Engineer: The target is an AbrB family transcriptional regulator from Oscillospiraceae, possibly just one domain of it. The binder is an antibody Fv.

Target sequence: MKHKIIDLTEPDNGCEGYQEGEEPTVTLTLDDGRRILVPDMTAYKMGWDTGAEISDEDIEKYTREA

Starting Fv: VH: QVQLVESGGGLVKPGGSLRLSCAASGFTFSNFAMTWIRQAPGQGLEWVSYIDVLDDETYYADSVKGRFTISRDNAKNSLFLQMNSLRVEDTAVYYCARTGYFGSPYVWGQGTTVTVSS VL: DIQMTQSPSSLSASVGDRVTITCRASQSVRRYLNWYQQKPGKAPKLLIYAAKKLQSGVPSRFSGSGSGTDFTLTISSLQPEDFATYYCQQSQFGSPWTFGQGTRLEIK

A model of the two together, with the target as the first chain:
Amino acid sequence: MKHKIIDLTEPDNGCEGYQEGEEPTVTLTLDDGRRILVPDMTAYKMGWDTGAEISDEDIEKYTREA
Amino acid sequence: QVQLVESGGGLVKPGGSLRLSCAASGFTFSNFAMTWIRQAPGQGLEWVSYIDVLDDETYYADSVKGRFTISRDNAKNSLFLQMNSLRVEDTAVYYCARTGYFGSPYVWGQGTTVTVSS
Amino acid sequence: DIQMTQSPSSLSASVGDRVTITCRASQSVRRYLNWYQQKPGKAPKLLIYAAKKLQSGVPSRFSGSGSGTDFTLTISSLQPEDFATYYCQQSQFGSPWTFGQGTRLEIK
Repeated sequence: MKHKIIDLTEPDNGCEGYQEGEEPTVTLTLDDGRRILVPDMTAYKMGWDTGAEISDEDIEKYTREA
Repeated sequence: QVQLVESGGGLVKPGGSLRLSCAASGFTFSNFAMTWIRQAPGQGLEWVSYIDVLDDETYYADSVKGRFTISRDNAKNSLFLQMNSLRVEDTAVYYCARTGYFGSPYVWGQGTTVTVSS
Repeated sequence: DIQMTQSPSSLSASVGDRVTITCRASQSVRRYLNWYQQKPGKAPKLLIYAAKKLQSGVPSRFSGSGSGTDFTLTISSLQPEDFATYYCQQSQFGSPWTFGQGTRLEIK
């Protein structure tokens, strides 16, 4: 099953907010109301941004804990 | 503090080779995609090459494809650009940069100068 | 490849002026558009990413707008330290990243 991505957002302190050892993540807001964290580079390469779709398989595989 | 330092620039004849290095510090190098961007004297910026974090996939501008090779050594916190078959139009300051969100290079080194001249 | 065309190529302005620089892409880059400031002898500095997001530490007089093919960088009240060359850059994955040719902003 696929879900439409309503928005993609970076952390509030942007590019300057990375800590040493911290994996860069972005937040996807889905059409079912979920907000999930995924790796930044994965979202960029997959085109996971407003108007794109993400599958349940990819959500399970790439979601990170907050 | 986050820092990138390029080295390896110099004077080389057309057809020659150079290897540029970029030493990174102050961040977990293996977590970030890295890029090379160049600027010819008095000219604008031109993207050269990109290397991601996953499977070390590499991408090149058409102007350098087949001649330049980007690589990284995560154990040494180092980014490299092997430049072969150099041409006069490759003369530029070469910057390494760390990519941020949305593919936005935001931490840049000071640059290293490559001059290709007979 | 996606061509990025900046306008104007150069302009003169006075401290306190409102300055507008535009960037046009030859095809849609959605919101993957960045703006940089470069002073002589220095590396570029990121001002705006994702078309309109202000990079940390950049003064709020800088703003970006647009999506798709037409983008604008605005300086609401020009300061002495803003005299520089400005570049737009598209960062869409899957094609070569490209820069605009630059806009030189000079003191009037």

Where is the site?

Analyst: It spans helical residues such as C15, Y18, M41, Y44 and K45, strand residues L8 and D49, and loops around E10 and G21. Antibody residues are marked HC (heavy chain) or LC (light chain) and numbered sequentially along each chain; unmarked residues are the target's. All structures and binding outcomes here are computer predictions, not measurements. Each trial modifies the best design so far, the parent sequence, which only an improvement replaces.

Engineer: Take HC S104L, LC R31F and LC Y49E. HC S104 grazes C15, LC R31 bonds to D49 and the L8 backbone, and LC Y49 hydrogen-bonds to E10. Does the variant hold on more tightly?

Analyst: Seemingly not; its predicted grip loosens, and no reliable pose emerges. Removing a salt bridge and placing a glutamate near E10 probably both suit this acidic patch poorly.

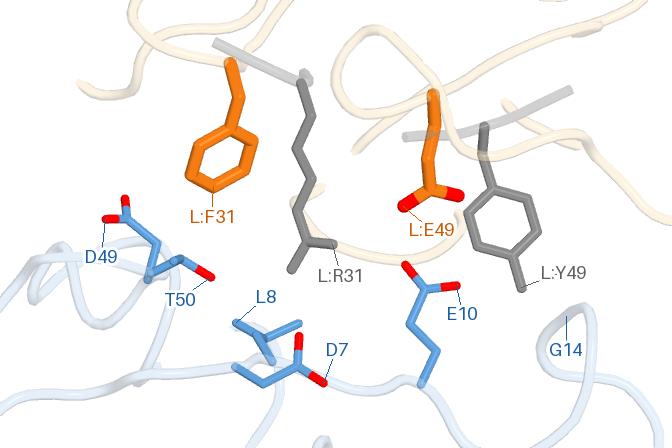
LC R31F and LC Y49E near L8, E10 and D49, with old side chains gray, new ones orange and target residues blue. In every panel, a dashed line is a polar contact in that particular model; a bond that most other predictions lack is treated as absent in the text.

Engineer: Consider HC Y50E, HC R98N and LC F93Y. HC Y50 brushes M41 and Y44, HC R98 brushes C15 and Y18, and LC F93 lies against Y44 and K45. Worth synthesizing for tighter binding?

Analyst: Probably not; predicted binding looks unchanged. LC Y93 keeps the same packing, and the HC positions give up only marginal contacts.

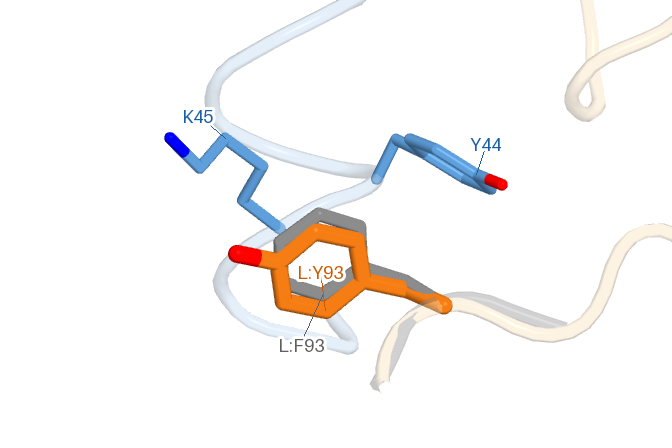
LC F93Y beside Y44 and K45.

Engineer: What is the expected effect of HC Y50V, HC F102Y and HC Y106W? In CDR-H3, HC F102 rests on L8 and E10, and HC Y106 packs against C15 and hydrogen-bonds to its backbone.

Analyst: They are expected to diminish binding. HC Y102 adds hydrogen bonds to E10, but HC V50 makes no lasting contact, HC W106 loses the backbone bond, and HC Y101 slips off C15. The larger ring may unsettle the loop.

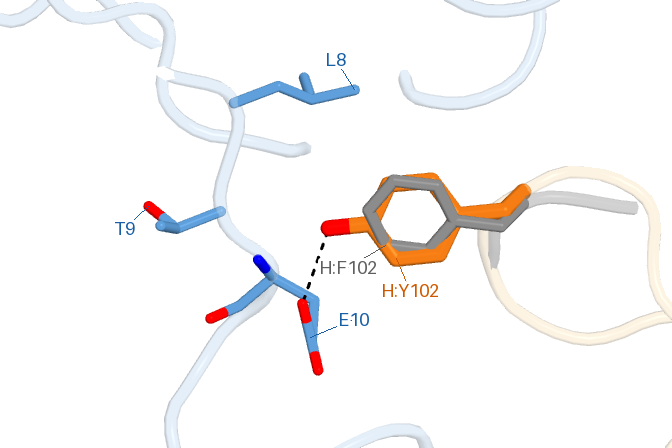
HC F102Y beside L8, T9 and E10.

Engineer: Classify HC F27Y, HC E57Y and LC Y49S. HC F27 skims E20, HC E57 pairs with K45, and LC Y49, in the framework, lies against E10.

Analyst: Predicted binding is decreased. Neither new tyrosine holds a contact, and LC S49 hardly reaches E10. Losing the K45 salt bridge and the ring's grip on E10 could each contribute.

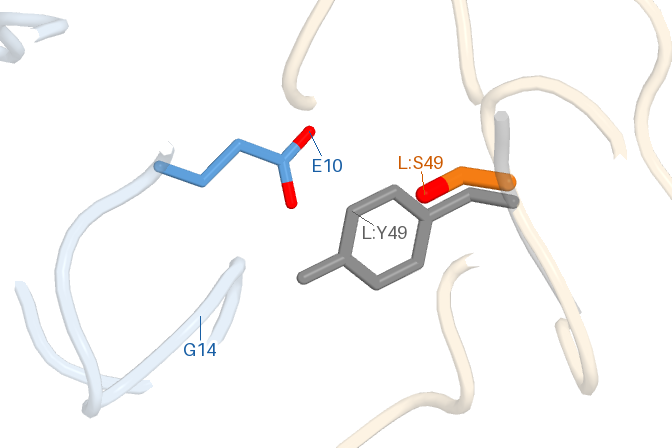
LC Y49S near E10 and G14.

Engineer: Do HC Y50K, HC Y106R and LC S91L bind more tightly than the parent sequence? HC Y50 brushes Y44, HC Y106 holds C15, and the LC S91 backbone hydrogen-bonds to Y44.

Analyst: No; modelled binding is weaker. LC L91 keeps that backbone bond, but HC K50 only skims Y44 and HC R106 leaves C15. Arginine seems a poor substitute for a ring there.

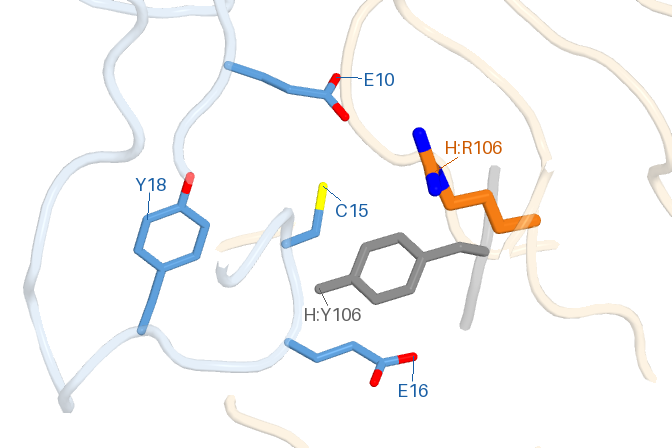
HC Y106R near E10, C15 and Y18.

Engineer: What follows from HC F102P, HC S104N and LC Y32F? The old residues respectively cover L8 and E10, graze C15, and hydrogen-bond to D49.

Analyst: Predicted binding becomes much weaker, with no dependable pose. Proline may distort CDR-H3, and phenylalanine lacks the hydroxyl that bonds to D49.

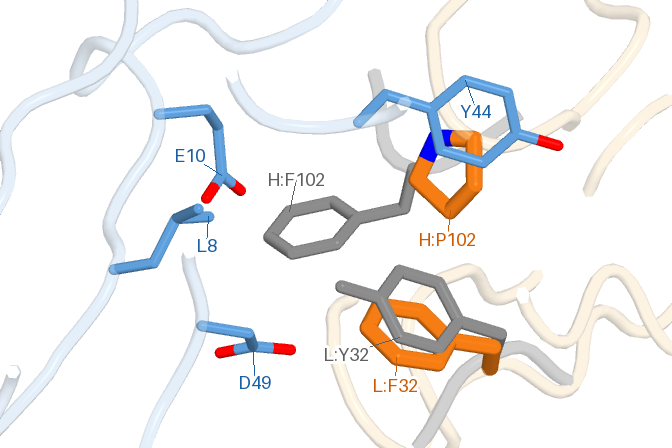
HC F102P and LC Y32F near L8, E10 and D49, overlaid on the earlier pose.

Engineer: Do HC Y106R, LC R31F and LC F93Q tighten the hold? They replace contacts with C15, with L8 and D49, and with Y44 and K45, respectively.

Analyst: Seemingly not; the modelled grip loosens. LC Q93 bonds to the Y44 backbone, but HC R106 finds no stable partner and LC F31 merely leans on D49. LC R30 takes over that salt bridge, apparently without making up the losses.

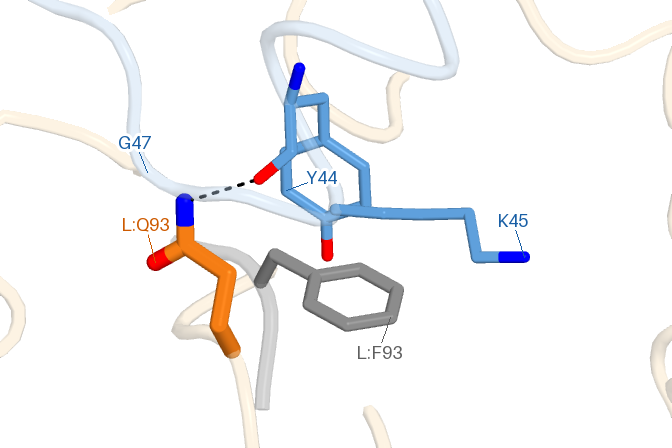
LC F93Q beside Y44, K45 and G47.

Engineer: Is a variant with HC Y50D, HC F102R and LC S91G worth making? HC Y50 and LC S91 meet Y44, while HC F102 covers L8 and E10.

Analyst: No, it is predicted to bind far worse, and its pose is uncertain. Arginine might complement E10, but it plausibly covers hydrophobic L8 poorly.

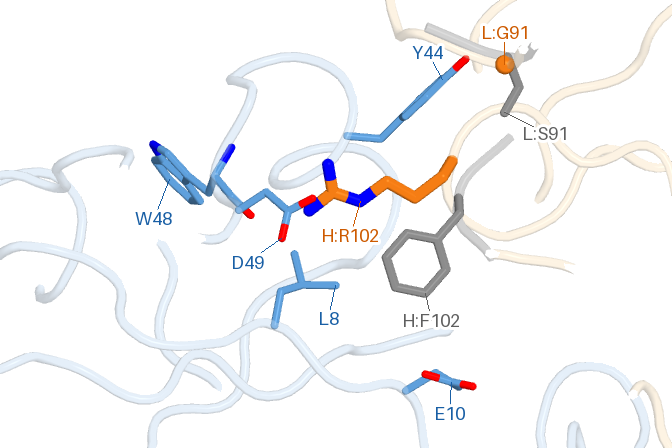
HC F102R and LC S91G near L8, E10 and Y44, overlaid on the earlier pose.

Engineer: What should I expect from HC F27L, HC A33M and HC R98V? HC F27 skims E20, HC A33 in CDR-H1 touches M41, and HC R98 brushes C15 and Y18.

Analyst: They are expected to enhance binding, so this becomes the parent sequence. HC M33 reaches both M41 and Y44, while HC L27 and HC V98 make no lasting contact. Salt bridges also appear from HC D55 to K45 and LC R31 to D7. Methionine's longer nonpolar chain may fill spare room, though no trial isolates it.

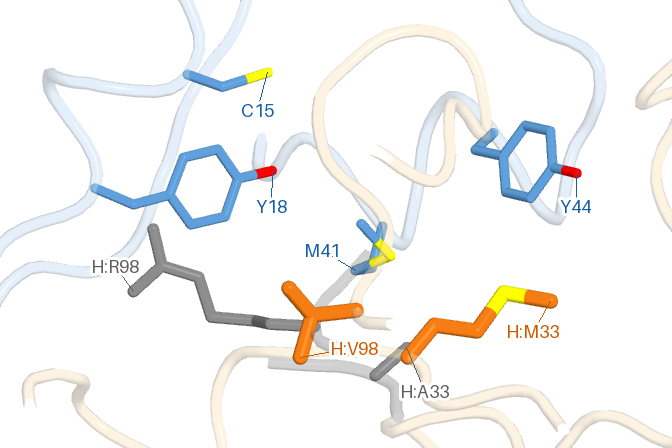
HC A33M and HC R98V near C15, Y18, M41 and Y44.

Engineer: How would you classify HC S104M, HC Y106R and LC F93L? Both HC residues adjoin C15, and LC F93 lies on Y44 and K45.

Analyst: Computed binding is greatly decreased, and no trustworthy pose remains. HC Y106R again accompanies a loss, although crowding by HC M104 could also matter.

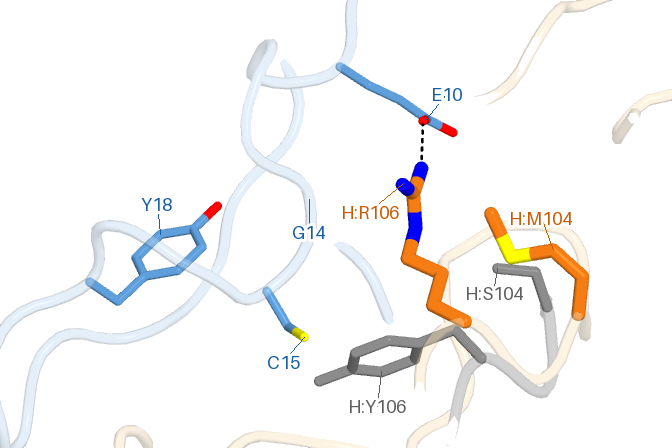
HC Y106R and HC S104M near E10, C15 and Y18.

Engineer: Do HC Y101N, HC F102V and LC F93D outdo the parent sequence? HC Y101 nestles among E10, P11, G14, C15, Y18, P24, V26 and D40. HC F102 covers L8, and LC F93 covers Y44.

Analyst: No; predicted binding is far weaker, with no settled pose. Three aromatic rings go at once, and asparagine is probably too small and polar for the HC Y101 pocket.

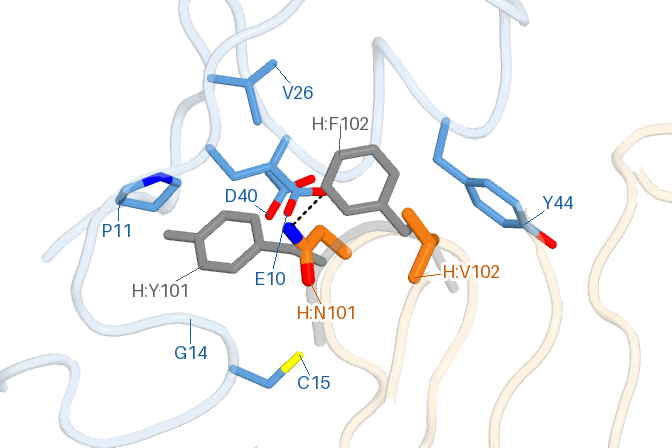
HC Y101N and HC F102V near E10, C15, V26 and D40.

Engineer: What consequence do HC F32V, HC L54I and LC F93V have? HC F32 rests on Y18, HC L54 in CDR-H2 grazes M41, T42 and K45, and LC F93 lies on Y44 and K45.

Analyst: Predicted binding becomes stronger, and all three substitutions enter the parent sequence. Both valines keep their predecessors' partners, and HC I54 settles against M41. LC S56 gains a hydrogen bond to E16, while HC D55 releases K45. Compact branched side chains may fit more snugly, but the credit cannot be divided.

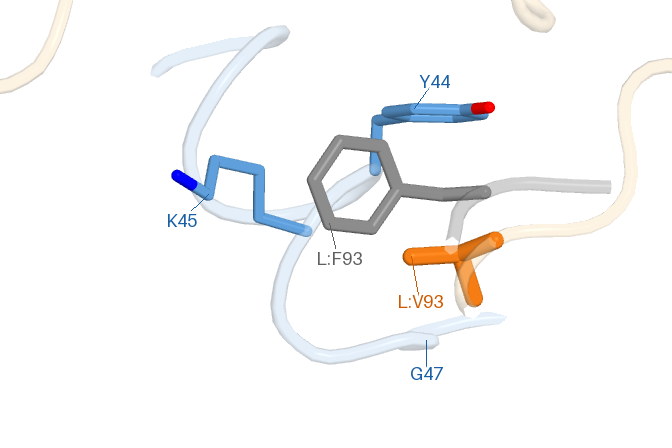
LC F93V beside Y44, K45 and G47.

Engineer: Do HC T28S, HC V53N and HC Y106F grip more tightly? HC T28 bonds to the G21 backbone, HC V53 touches M41, and HC Y106 now lies on C15 and Y18 and bonds to Q19.

Analyst: Seemingly not; the predicted grip stays similar. HC S28 shifts to E20, HC N53 still meets M41, and HC F106 retains its packing. That suggests the ring matters more than its hydroxyl.

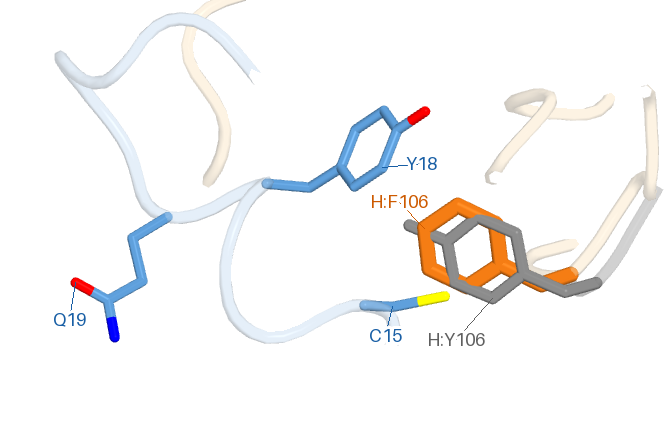
HC Y106F beside C15, Y18 and Q19.

Engineer: Are HC G100S, HC Y101M and LC Y49K worth synthesizing? HC G100 skims C15, Y18 and D40, HC Y101 fills its pocket, and LC Y49 bonds to E10.

Analyst: No, binding is predicted to be much worse. LC K49 forms salt bridges with E10 and E16, but HC S100 only grazes the target, and HC M101 meets L8, V26 and D40 while abandoning C15 and Y18. Charge pairs apparently cannot offset the lost aromatic packing.

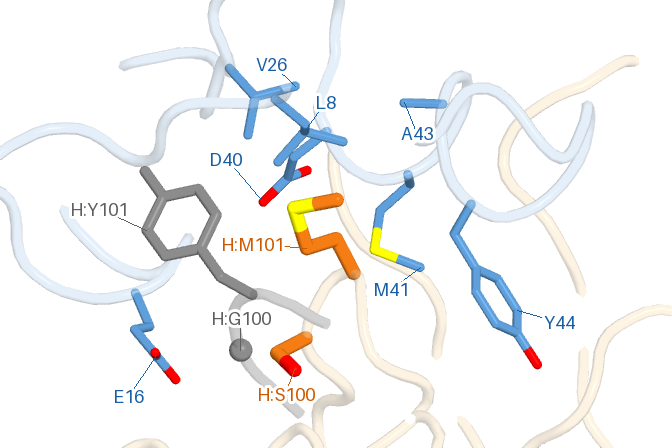
HC Y101M and HC G100S near L8, V26, D40 and M41.

Engineer: What is expected of HC Y50F, HC G103F and LC R30I? Both HC residues brush Y44, and LC R30 bonds to the G47 backbone.

Analyst: They are expected to diminish binding sharply. HC F50 drifts from Y44 and LC I30 loses the bond. HC F103 presses on D40, M41 and Y44, yet HC Y101 and HC Y106 leave C15, so its bulk may displace the loop.

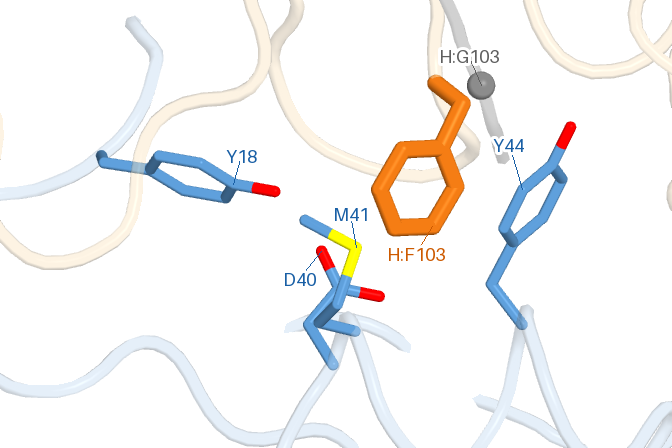
HC G103F near D40, M41 and Y44.

Engineer: Classify HC F102I, LC S91R and LC W97F. HC F102 covers L8 and E10, and both CDR-L3 residues hydrogen-bond to Y44.

Analyst: Predicted binding is greatly decreased, without a reliable pose. Phenylalanine lacks tryptophan's hydrogen-bond donor, arginine may crowd Y44, and isoleucine offers L8 no flat ring.

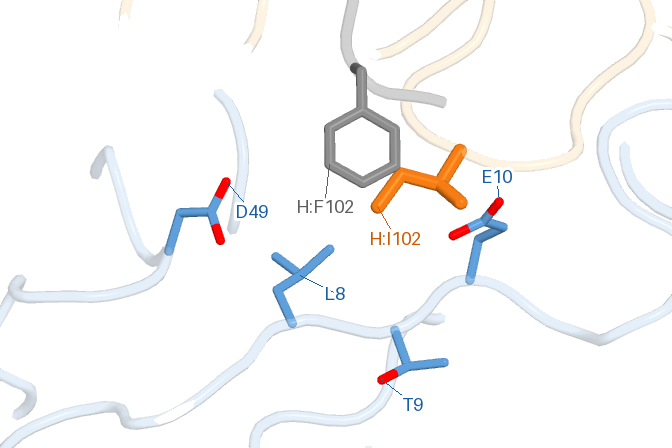
HC F102I near L8 and E10, overlaid on the earlier pose.

Engineer: Do HC V32L, HC Y50T and LC Y32M beat the parent sequence? HC V32 touches Y18, HC Y50 brushes Y44, and LC Y32 packs against Y44 and bonds to D49.

Analyst: No; modelled binding is far weaker. HC L32 keeps Y18, HC T50 holds no contact, and LC M32 scarcely reaches either partner. Both replacements tried for LC Y32 remove its hydroxyl, which may be important.

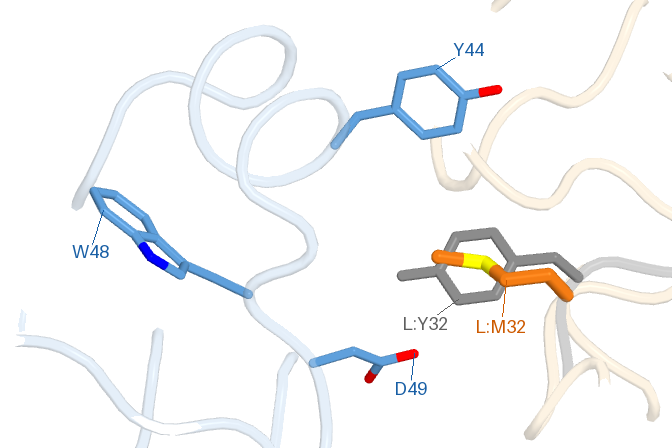
LC Y32M near Y44, W48 and D49.

Engineer: What results from HC D52Q, HC G100F and HC G103W? HC D52 pairs with K45, while HC G100 skims C15, Y18 and D40, and HC G103 skims Y44.

Analyst: Predicted binding becomes much weaker. HC F100 reaches C15, Y18 and P24, and HC W103 reaches M41 and Y44. However, HC Q52 loses the salt bridge, and HC V32 and HC Y101 lose Y18. The new rings probably push aside better contacts.

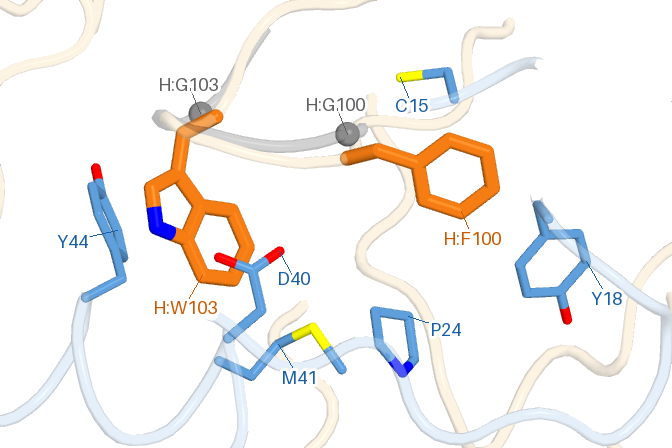
HC G100F and HC G103W near Y18, M41 and Y44.

Engineer: Which design is best overall?

Analyst: The one with HC F27L, HC F32V, HC A33M, HC L54I, HC R98V and LC F93V. It is predicted to bind far better than the start, with a confidently modelled interface.

Final Fv: VH: QVQLVESGGGLVKPGGSLRLSCAASGLTFSNVMMTWIRQAPGQGLEWVSYIDVIDDETYYADSVKGRFTISRDNAKNSLFLQMNSLRVEDTAVYYCAVTGYFGSPYVWGQGTTVTVSS VL: DIQMTQSPSSLSASVGDRVTITCRASQSVRRYLNWYQQKPGKAPKLLIYAAKKLQSGVPSRFSGSGSGTDFTLTISSLQPEDFATYYCQQSQVGSPWTFGQGTRLEIK

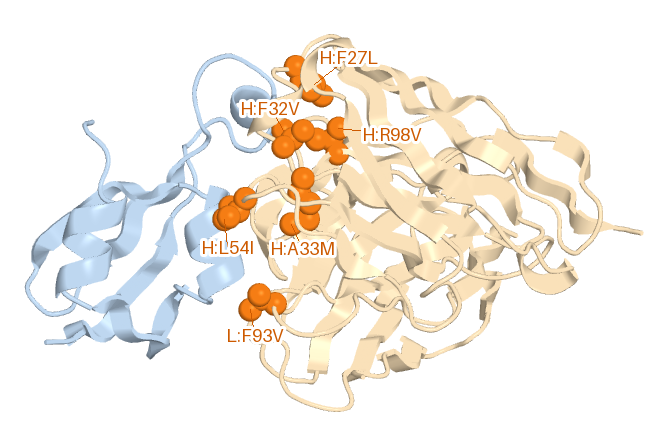
The final complex, with the target pale blue, the binder pale orange and substituted side chains as orange spheres.

Engineer: What does this target want from a binder?

Analyst: Substitutions come in groups, so individual roles remain inferences. The predictions favor an aromatic CDR-H3, with HC Y101 in the pocket by C15 and Y18, HC F102 on L8, and tyrosine or phenylalanine at HC 106. Around M41 and Y44, they favor nonpolar HC M33, HC I54 and LC V93, plus hydrogen bonding from LC W97. Acidic HC D52 and HC E57 suit K45, while LC R31, LC Y32, LC Y49 and LC K53 offer positive charges or hydroxyls to D7, D49 and E10.

They argue against removing those partners, putting arginine at HC 106, or enlarging the glycines at HC 100 and HC 103, even when the larger side chains add contacts.